Mutating an antibody Fv against SdhE

The target is the FAD assembly factor SdhE from Gammaproteobacteria: MSRLRWRCRRGMRELDLLLEHFLAGGYGALDDAGRKRFEELLGEQDDILFGWFYQGEMPADAEMARLVEQIRNDFGLSR

The starting Fv, numbered sequentially along its heavy (H:) and light (L:) chains, is: VH: EVQLQQSGPVLVKPGASVKISCKASGYDVAVDIMHWVRQSNGKSLEWIGSINFRDGKTSYKHNFKDKASLTVDKSSSTAYMELHSLTSEDSAVYYCARHKGDYWGQGTTLTVSS VL: QAVVTQESALTTSPGETVTLTCRSSTGAITESHFANWVQEKPDHLFTGLIAGTRIRFPGVPARFSGSLIGDKAALTITGAQTEDEAIYFCALSNEHKDVFGGGTKLTVL

A model of the two together, with the target as the first chain:
Amino acid sequence: MSRLRWRCRRGMRELDLLLEHFLAGGYGALDDAGRKRFEELLGEQDDILFGWFYQGEMPADAEMARLVEQIRNDFGLSR
Amino acid sequence: EVQLQQSGPVLVKPGASVKISCKASGYDVAVDIMHWVRQSNGKSLEWIGSINFRDGKTSYKHNFKDKASLTVDKSSSTAYMELHSLTSEDSAVYYCARHKGDYWGQGTTLTVSS
Amino acid sequence: QAVVTQESALTTSPGETVTLTCRSSTGAITESHFANWVQEKPDHLFTGLIAGTRIRFPGVPARFSGSLIGDKAALTITGAQTEDEAIYFCALSNEHKDVFGGGTKLTVL
Repeated sequence: MSRLRWRCRRGMRELDLLLEHFLAGGYGALDDAGRKRFEELLGEQDDILFGWFYQGEMPADAEMARLVEQIRNDFGLSR
Repeated sequence: EVQLQQSGPVLVKPGASVKISCKASGYDVAVDIMHWVRQSNGKSLEWIGSINFRDGKTSYKHNFKDKASLTVDKSSSTAYMELHSLTSEDSAVYYCARHKGDYWGQGTTLTVSS
Repeated sequence: QAVVTQESALTTSPGETVTLTCRSSTGAITESHFANWVQEKPDHLFTGLIAGTRIRFPGVPARFSGSLIGDKAALTITGAQTEDEAIYFCALSNEHKDVFGGGTKLTVL
């Protein structure tokens, strides 16, 4: 838990607030595979994450794409 | 309770340097990023830069790169902004704000007068 | 070099709905601009209201909401109260650095 919070803090407000909001909200509803996938997501570079959340870019993996959409929806971002 | 407590008002002559402090408390300061903003002429706000308490990494607006130097003291949870080569155009109220942006310091009035 | 523009002043009455807007010189405001809204009360008392277009900070009254309307970011006060008389600033992220609007002075009569 504290390790996840540490990894959510990337130094970019757009990512930090979005990821921390998800960790305090929708993260708790993820199954084990989803939580593991969230840890994989946190391993991505910041410019890739910014593209996924804010610039309409999509992960190639379908399950990662679903997770990205869940995080976007939790933060109230439009399609 | 979150608090950002800034140092008191400063009056200096042109060409001087000053150091403004912002002591943070009531939350996990060690992983926070502190932002600095100034308000000139009673209305205009300008973002100056930010500093990460975790590693001391800074970011600056381009026009403040040579004007401001940001540092932190982790042991006292205090962020500092040093302002260099002051002119009357630097007279403003200077604020710290935590990374979320919800809490701001009370402001530090800087007056540069000949 | 973006310029962020707000109404300089607006007047409303208690109980009315008022919308403050925020515009960018570079084009339409999107989610990636990460619009923030900040309230200034006398004597230099700054408080953040909203981040990321619409996320209200804890303790901010529910009458404050944020949105994107057309090309602009908006702060809506539904059922304005006399204590809402203040100056409201928007800030937009440009390459992860904030650019503030000029502020809107809201008068509640």

All structures and binding effects here come from computation rather than measurement.

The first variant mutates G to E at position L:52, and is predicted to leave the Fv far less able to bind. The glycine, in CDR-L2, just grazes the target's F75, and with glutamate no reliable complex emerges. Probably there is little room here for a side chain, particularly a charged one beside an aromatic ring.

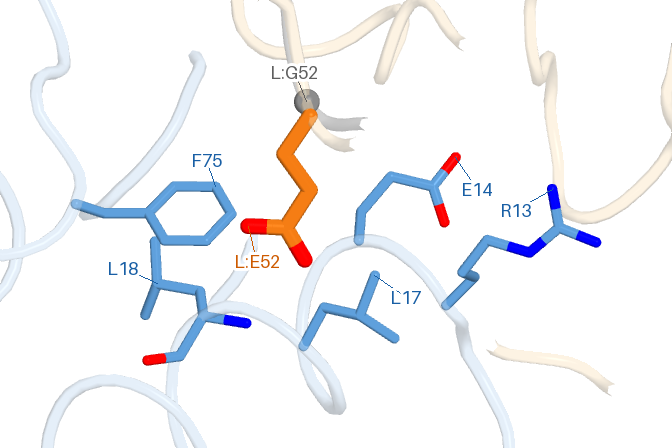
G to E at L:52, overlaid on the earlier pose near R13, E14, L17 and F75, with the old residue gray, the new one orange and the target's residues blue. The close-ups each come from a single predicted structure, whose polar contacts are dashed; the discussion ignores those that don't recur across predictions.

With H to Y at position L:96, predicted engagement with the target fades. This CDR-L3 histidine lies against the target's M12, E14 and F50 and hydrogen-bonds to E14. Tyrosine keeps only M12, and the bond from L:S93 to E14 goes too. The larger ring apparently cannot sit where the imidazole does, so histidine stays.

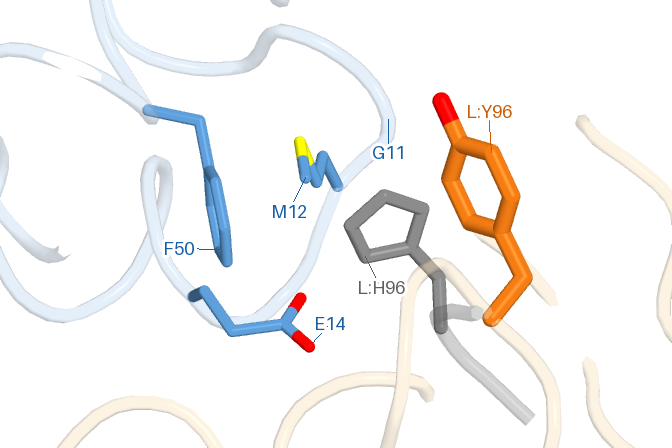
H to Y at L:96, with the target's M12, E14 and F50.

Under S to V at L:32, F to Y at L:34 and G to H at L:52, computed affinity drops steeply. In CDR-L1, L:S32 rests against the target's F50 and Y54, while L:F34 spans R13, E14, L17 and F75. The variant has no dependable binding mode. Crowding at L:52 would fit the glutamate result, but any of these mutations could be responsible.

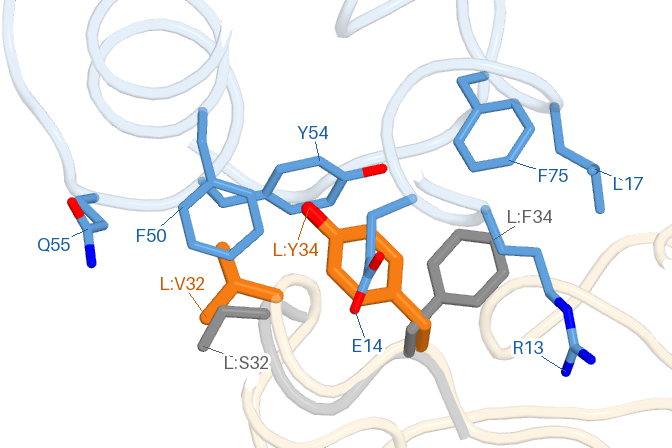
F to Y at L:34 and S to V at L:32, overlaid on the earlier pose near L17, F50, Y54 and F75.

For E to D at position L:31, modelled binding strength is higher than for the starting Fv. The CDR-L1 glutamate simply leans on the target's L77. Aspartate keeps that contact and adds hydrogen bonds to the backbone and side chain of S78. The charge is unchanged, so the gain likely comes from a shorter side chain placing its carboxylate better. This becomes the working design.

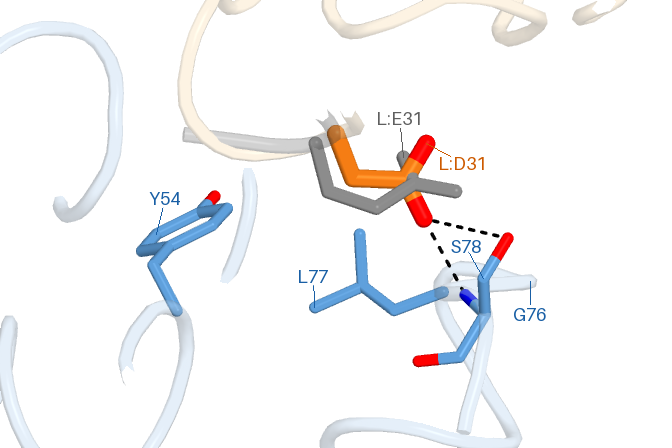
E to D at L:31, with the target's G76, L77 and S78.

What D to L at position L:31 does is reduce predicted binding. Leucine still meets the target's L77 but has no polar group to offer S78, and a new contact between L:I55 and the target's H21 does not make up the loss. Hydrophobic contact alone seems insufficient here, and aspartate is kept.

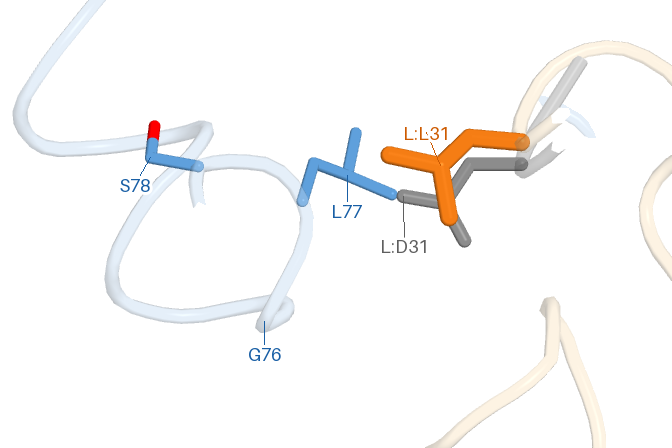
D to L at L:31, with the target's G76, L77 and S78.

Combining V to F at H:31, F to R at L:34 and H to Q at L:96 is expected to leave the Fv much less able to bind. The CDR-H1 valine normally touches the target's W6, and the light-chain residues flank E14. No trustworthy complex is found. Arginine looks ill suited to L17 and F75, and would bring positive charge near R13, but its effect cannot be separated from the others.

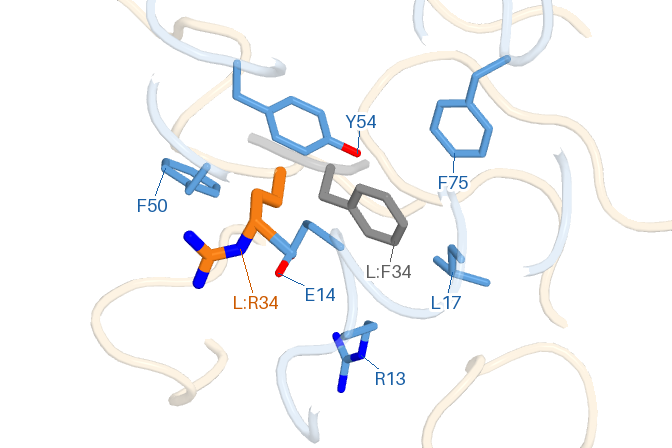
F to R at L:34, with the target's R13, E14, L17 and F75.

With H to Y at position H:99, predicted engagement falls sharply. This CDR-H3 histidine lies along the target's R13 and D16, hydrogen-bonding to D16 and, through its own backbone, to R13. Tyrosine still touches both but loses those bonds, reaching E20 instead. The original polar geometry appears to matter more than simply having a ring here.

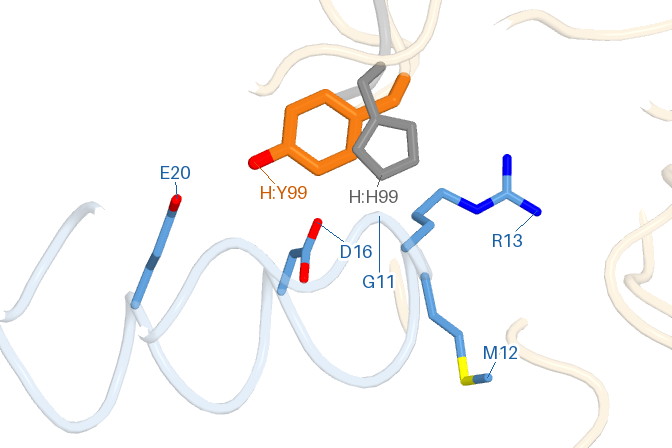
H to Y at H:99, with the target's R13, D16 and E20.

Under R to G at H:54, D to Y at L:31 and D to Q at L:98, computed affinity goes down. Glycine gives up the CDR-H2 contact with the target's W6, tyrosine keeps L77 but loses the bonds to S78, and neutral glutamine reduces a CDR-L3 salt bridge with R13 to a glancing touch. New contacts, from H:I33 and H:H99 to R9 and from H:H35 to R13, apparently do not compensate.

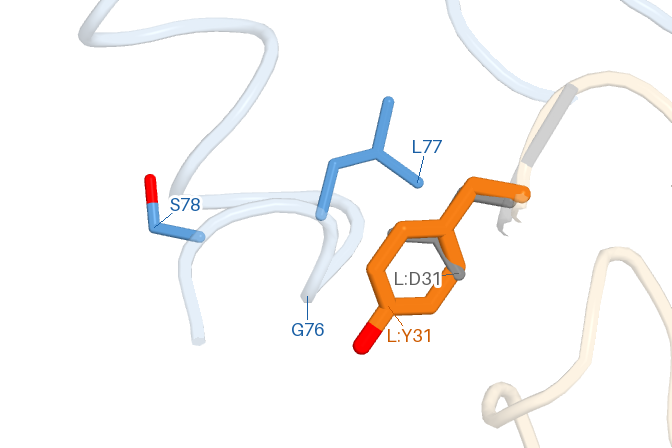
D to Y at L:31, with the target's G76, L77 and S78.

For I to V at H:33, R to Q at L:54 and S to A at L:93, modelled binding strength is higher than for the working design. The smaller valine eases away from the target's G11. Glutamine, in CDR-L2, stays against G76 while the hydrogen bond moves from the backbone of G76 to that of F75. Alanine gives up the serine's bond to E14. These contacts do not explain the gain, and no mutation is tested alone. All three join L:D31 in the working design.

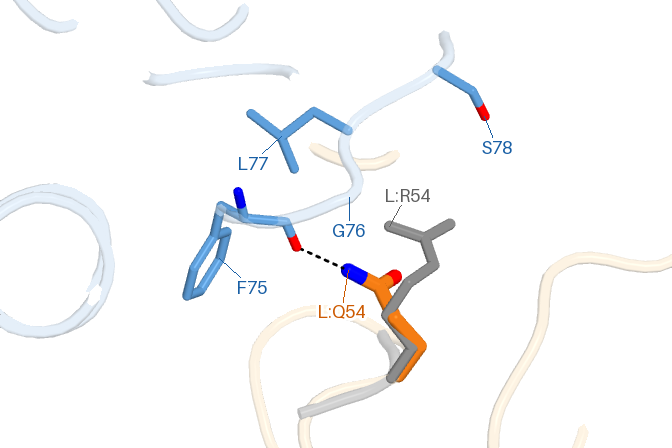
R to Q at L:54, with the target's F75, G76 and L77.

Together, F to Y at L:34, H to L at L:96 and D to E at L:98 greatly reduce predicted binding. The original residues all gather around the target's R13 and E14, with L:F34 also reaching L17, Y54 and F75. The variant cannot be placed with any certainty. Leucine cannot supply the histidine's hydrogen bond, and tyrosine's hydroxyl may lack a partner, though both explanations are conjecture.

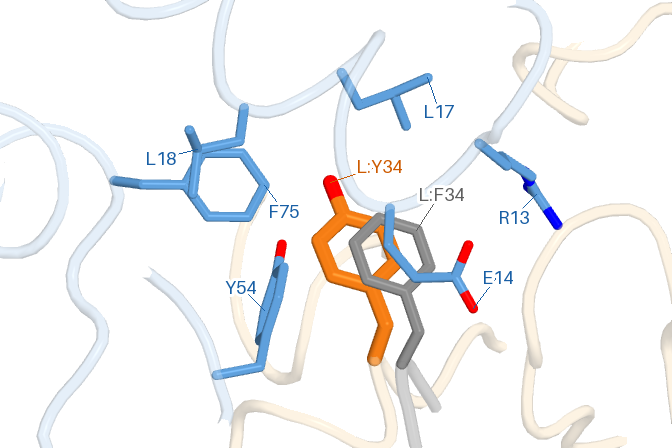
F to Y at L:34, overlaid on the earlier pose near R13, E14, L17, Y54 and F75.

The variant with V to D at H:31, R to Y at H:54 and N to H at L:94 is predicted to be far less able to bind. Both heavy-chain positions keep touching the target's W6, but H:31 loses R9, and tyrosine lacks the hydrogen bonds that arginine makes in the working design to the backbone of W6 and R9. L:94 makes no lasting contact either way, so the heavy-chain losses are the likelier cause.

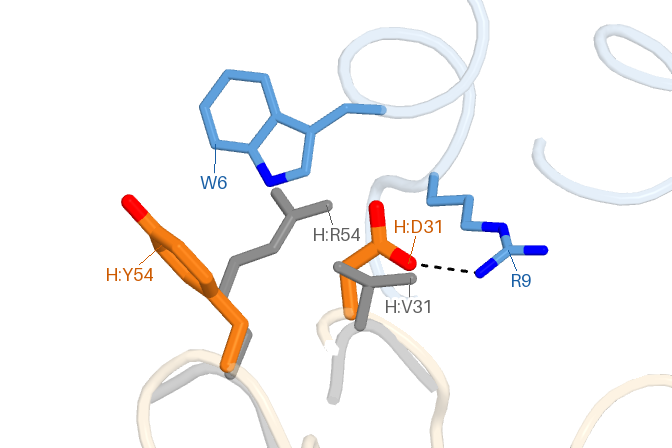
V to D at H:31 and R to Y at H:54, with the target's W6 and R9.

With D to N at H:32, N to S at H:52 and T to G at L:30, predicted engagement fades severely, and no reliable complex forms. H:D32 only brushes the target's R9, H:N52 only brushes G11, and L:T30 has no persistent contact. Such marginal contacts do not account for the result; these residues may help hold their loops in shape.

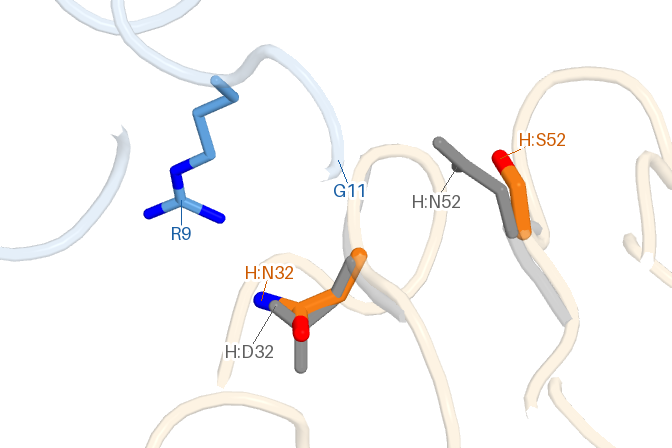
D to N at H:32 and N to S at H:52, overlaid on the earlier pose near R9 and G11.

Under D to Y at H:28, R to P at H:54 and D to N at L:31, computed affinity goes down a long way. H:28 trades a faint contact with the target's R9 for one with W6, and proline abandons the arginine's hold on both. Asparagine keeps L77 but loses the bond to the S78 backbone, despite matching aspartate in size. Losses on both chains plausibly contribute.

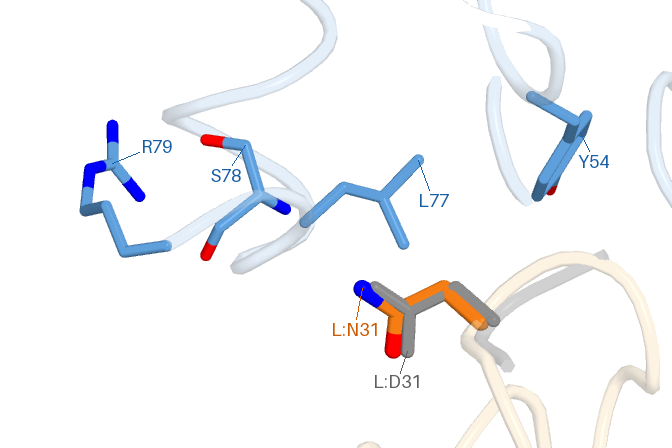
D to N at L:31, with the target's L77, S78 and R79.

For D to S at L:31, A to S at L:51 and G to L at L:52, modelled binding strength is far lower than for the working design. The aspartate that bonds to the target's S78 is gone, as are a framework alanine skimming R13 and L17 and the glycine beside F75. As with the earlier replacements of that glycine, no convincing complex results, which suggests that bulk there is the problem, though the other mutations may contribute.

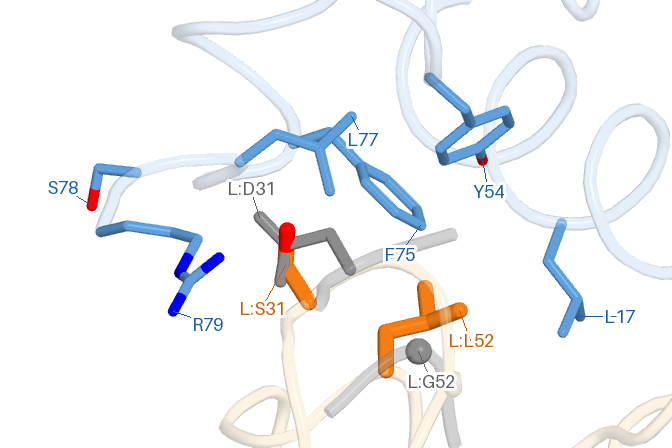
D to S at L:31 and G to L at L:52, overlaid on the earlier pose near L17, F75, L77 and S78.

What R to A at H:54, H to R at L:96 and D to E at L:98 do is cut predicted binding heavily. Alanine lets go of the target's W6 and R9, while glutamate preserves the salt bridge to R13. The new arginine keeps M12, bonds to the backbone of R10 and G11 and pairs with D46, but leaves E14 and F50. Attractive as these new bonds look, they seem not to repay what is lost.

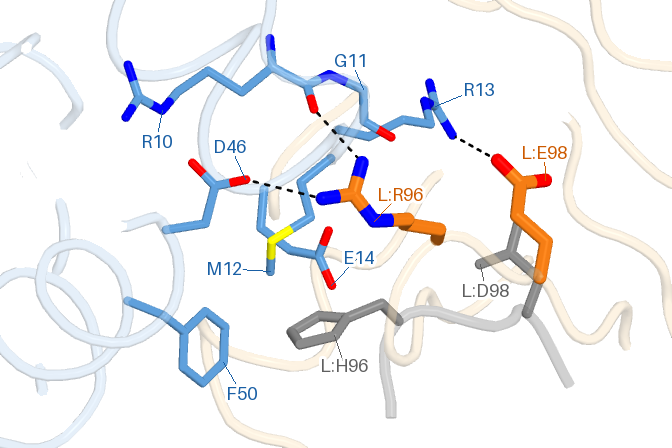
H to R at L:96 and D to E at L:98, with the target's R10, G11, M12, R13 and D46.

The variant with D to E at H:32, N to Y at H:52 and D to Y at L:31 is expected to be much less able to bind. Glutamate still grazes the target's R9. The H:52 tyrosine settles against G11 and bonds to the R9 backbone, while the L:31 tyrosine lies on L77 and S78, bonding to the serine's side chain instead of its backbone. The contacts leave so large a drop unexplained, a reminder that a fuller-looking interface need not be a better one.

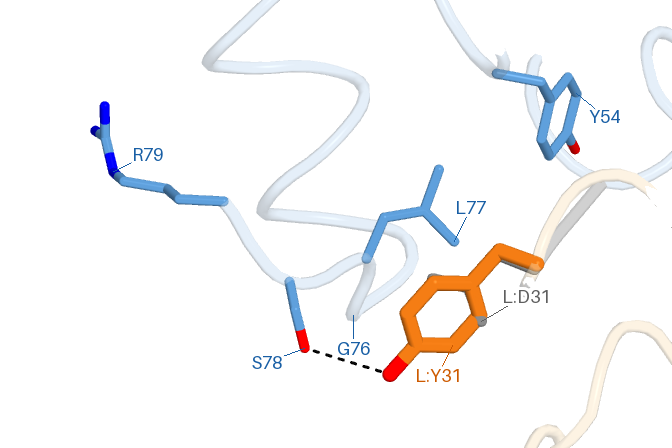
D to Y at L:31, with the target's L77, S78 and R79.

The best design overall carries E to D at L:31, I to V at H:33, R to Q at L:54 and S to A at L:93. It is predicted to bind better than the starting Fv, with a confidently modelled interface.

Its sequence is: VH: EVQLQQSGPVLVKPGASVKISCKASGYDVAVDVMHWVRQSNGKSLEWIGSINFRDGKTSYKHNFKDKASLTVDKSSSTAYMELHSLTSEDSAVYYCARHKGDYWGQGTTLTVSS VL: QAVVTQESALTTSPGETVTLTCRSSTGAITDSHFANWVQEKPDHLFTGLIAGTQIRFPGVPARFSGSLIGDKAALTITGAQTEDEAIYFCALANEHKDVFGGGTKLTVL

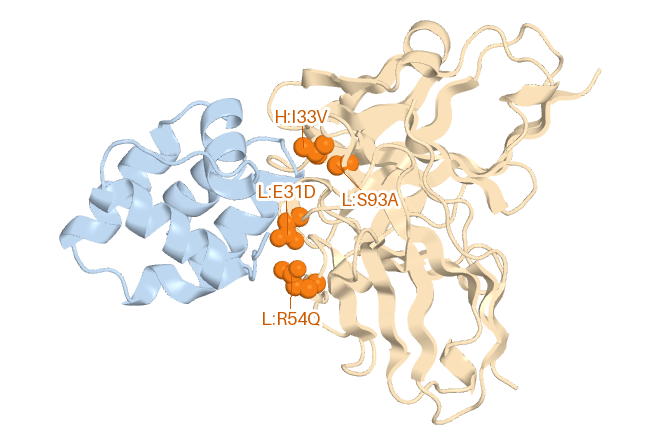
The whole final complex, with SdhE pale blue, the Fv pale orange and the mutated side chains as orange spheres.

The predictions favor a binder that meets the target's charged R13, E14 and D16 with well-placed polar groups: histidine at H:99 for R13 and D16, histidine at L:96 for E14, and an acid at L:98 for R13. Beside them, L:F34 covers L17, Y54 and F75, supported by L:S32 on Y54 and L:I55 on F75. At one edge, H:V31 and H:R54 hold W6 and R9, the arginine reaching their backbone. At the other, the target's C-terminal loop favors a short acid at L:31 for S78 and accepts glutamine at L:54 against F75 and G76.

The clearest things to avoid, each tested alone, are glutamate in place of L:G52, tyrosine in place of either of those histidines, and leucine at L:31. The predictions also favor leaving L:F34, H:R54, H:D32 and H:N52 as they are, although that evidence comes only from combined mutations.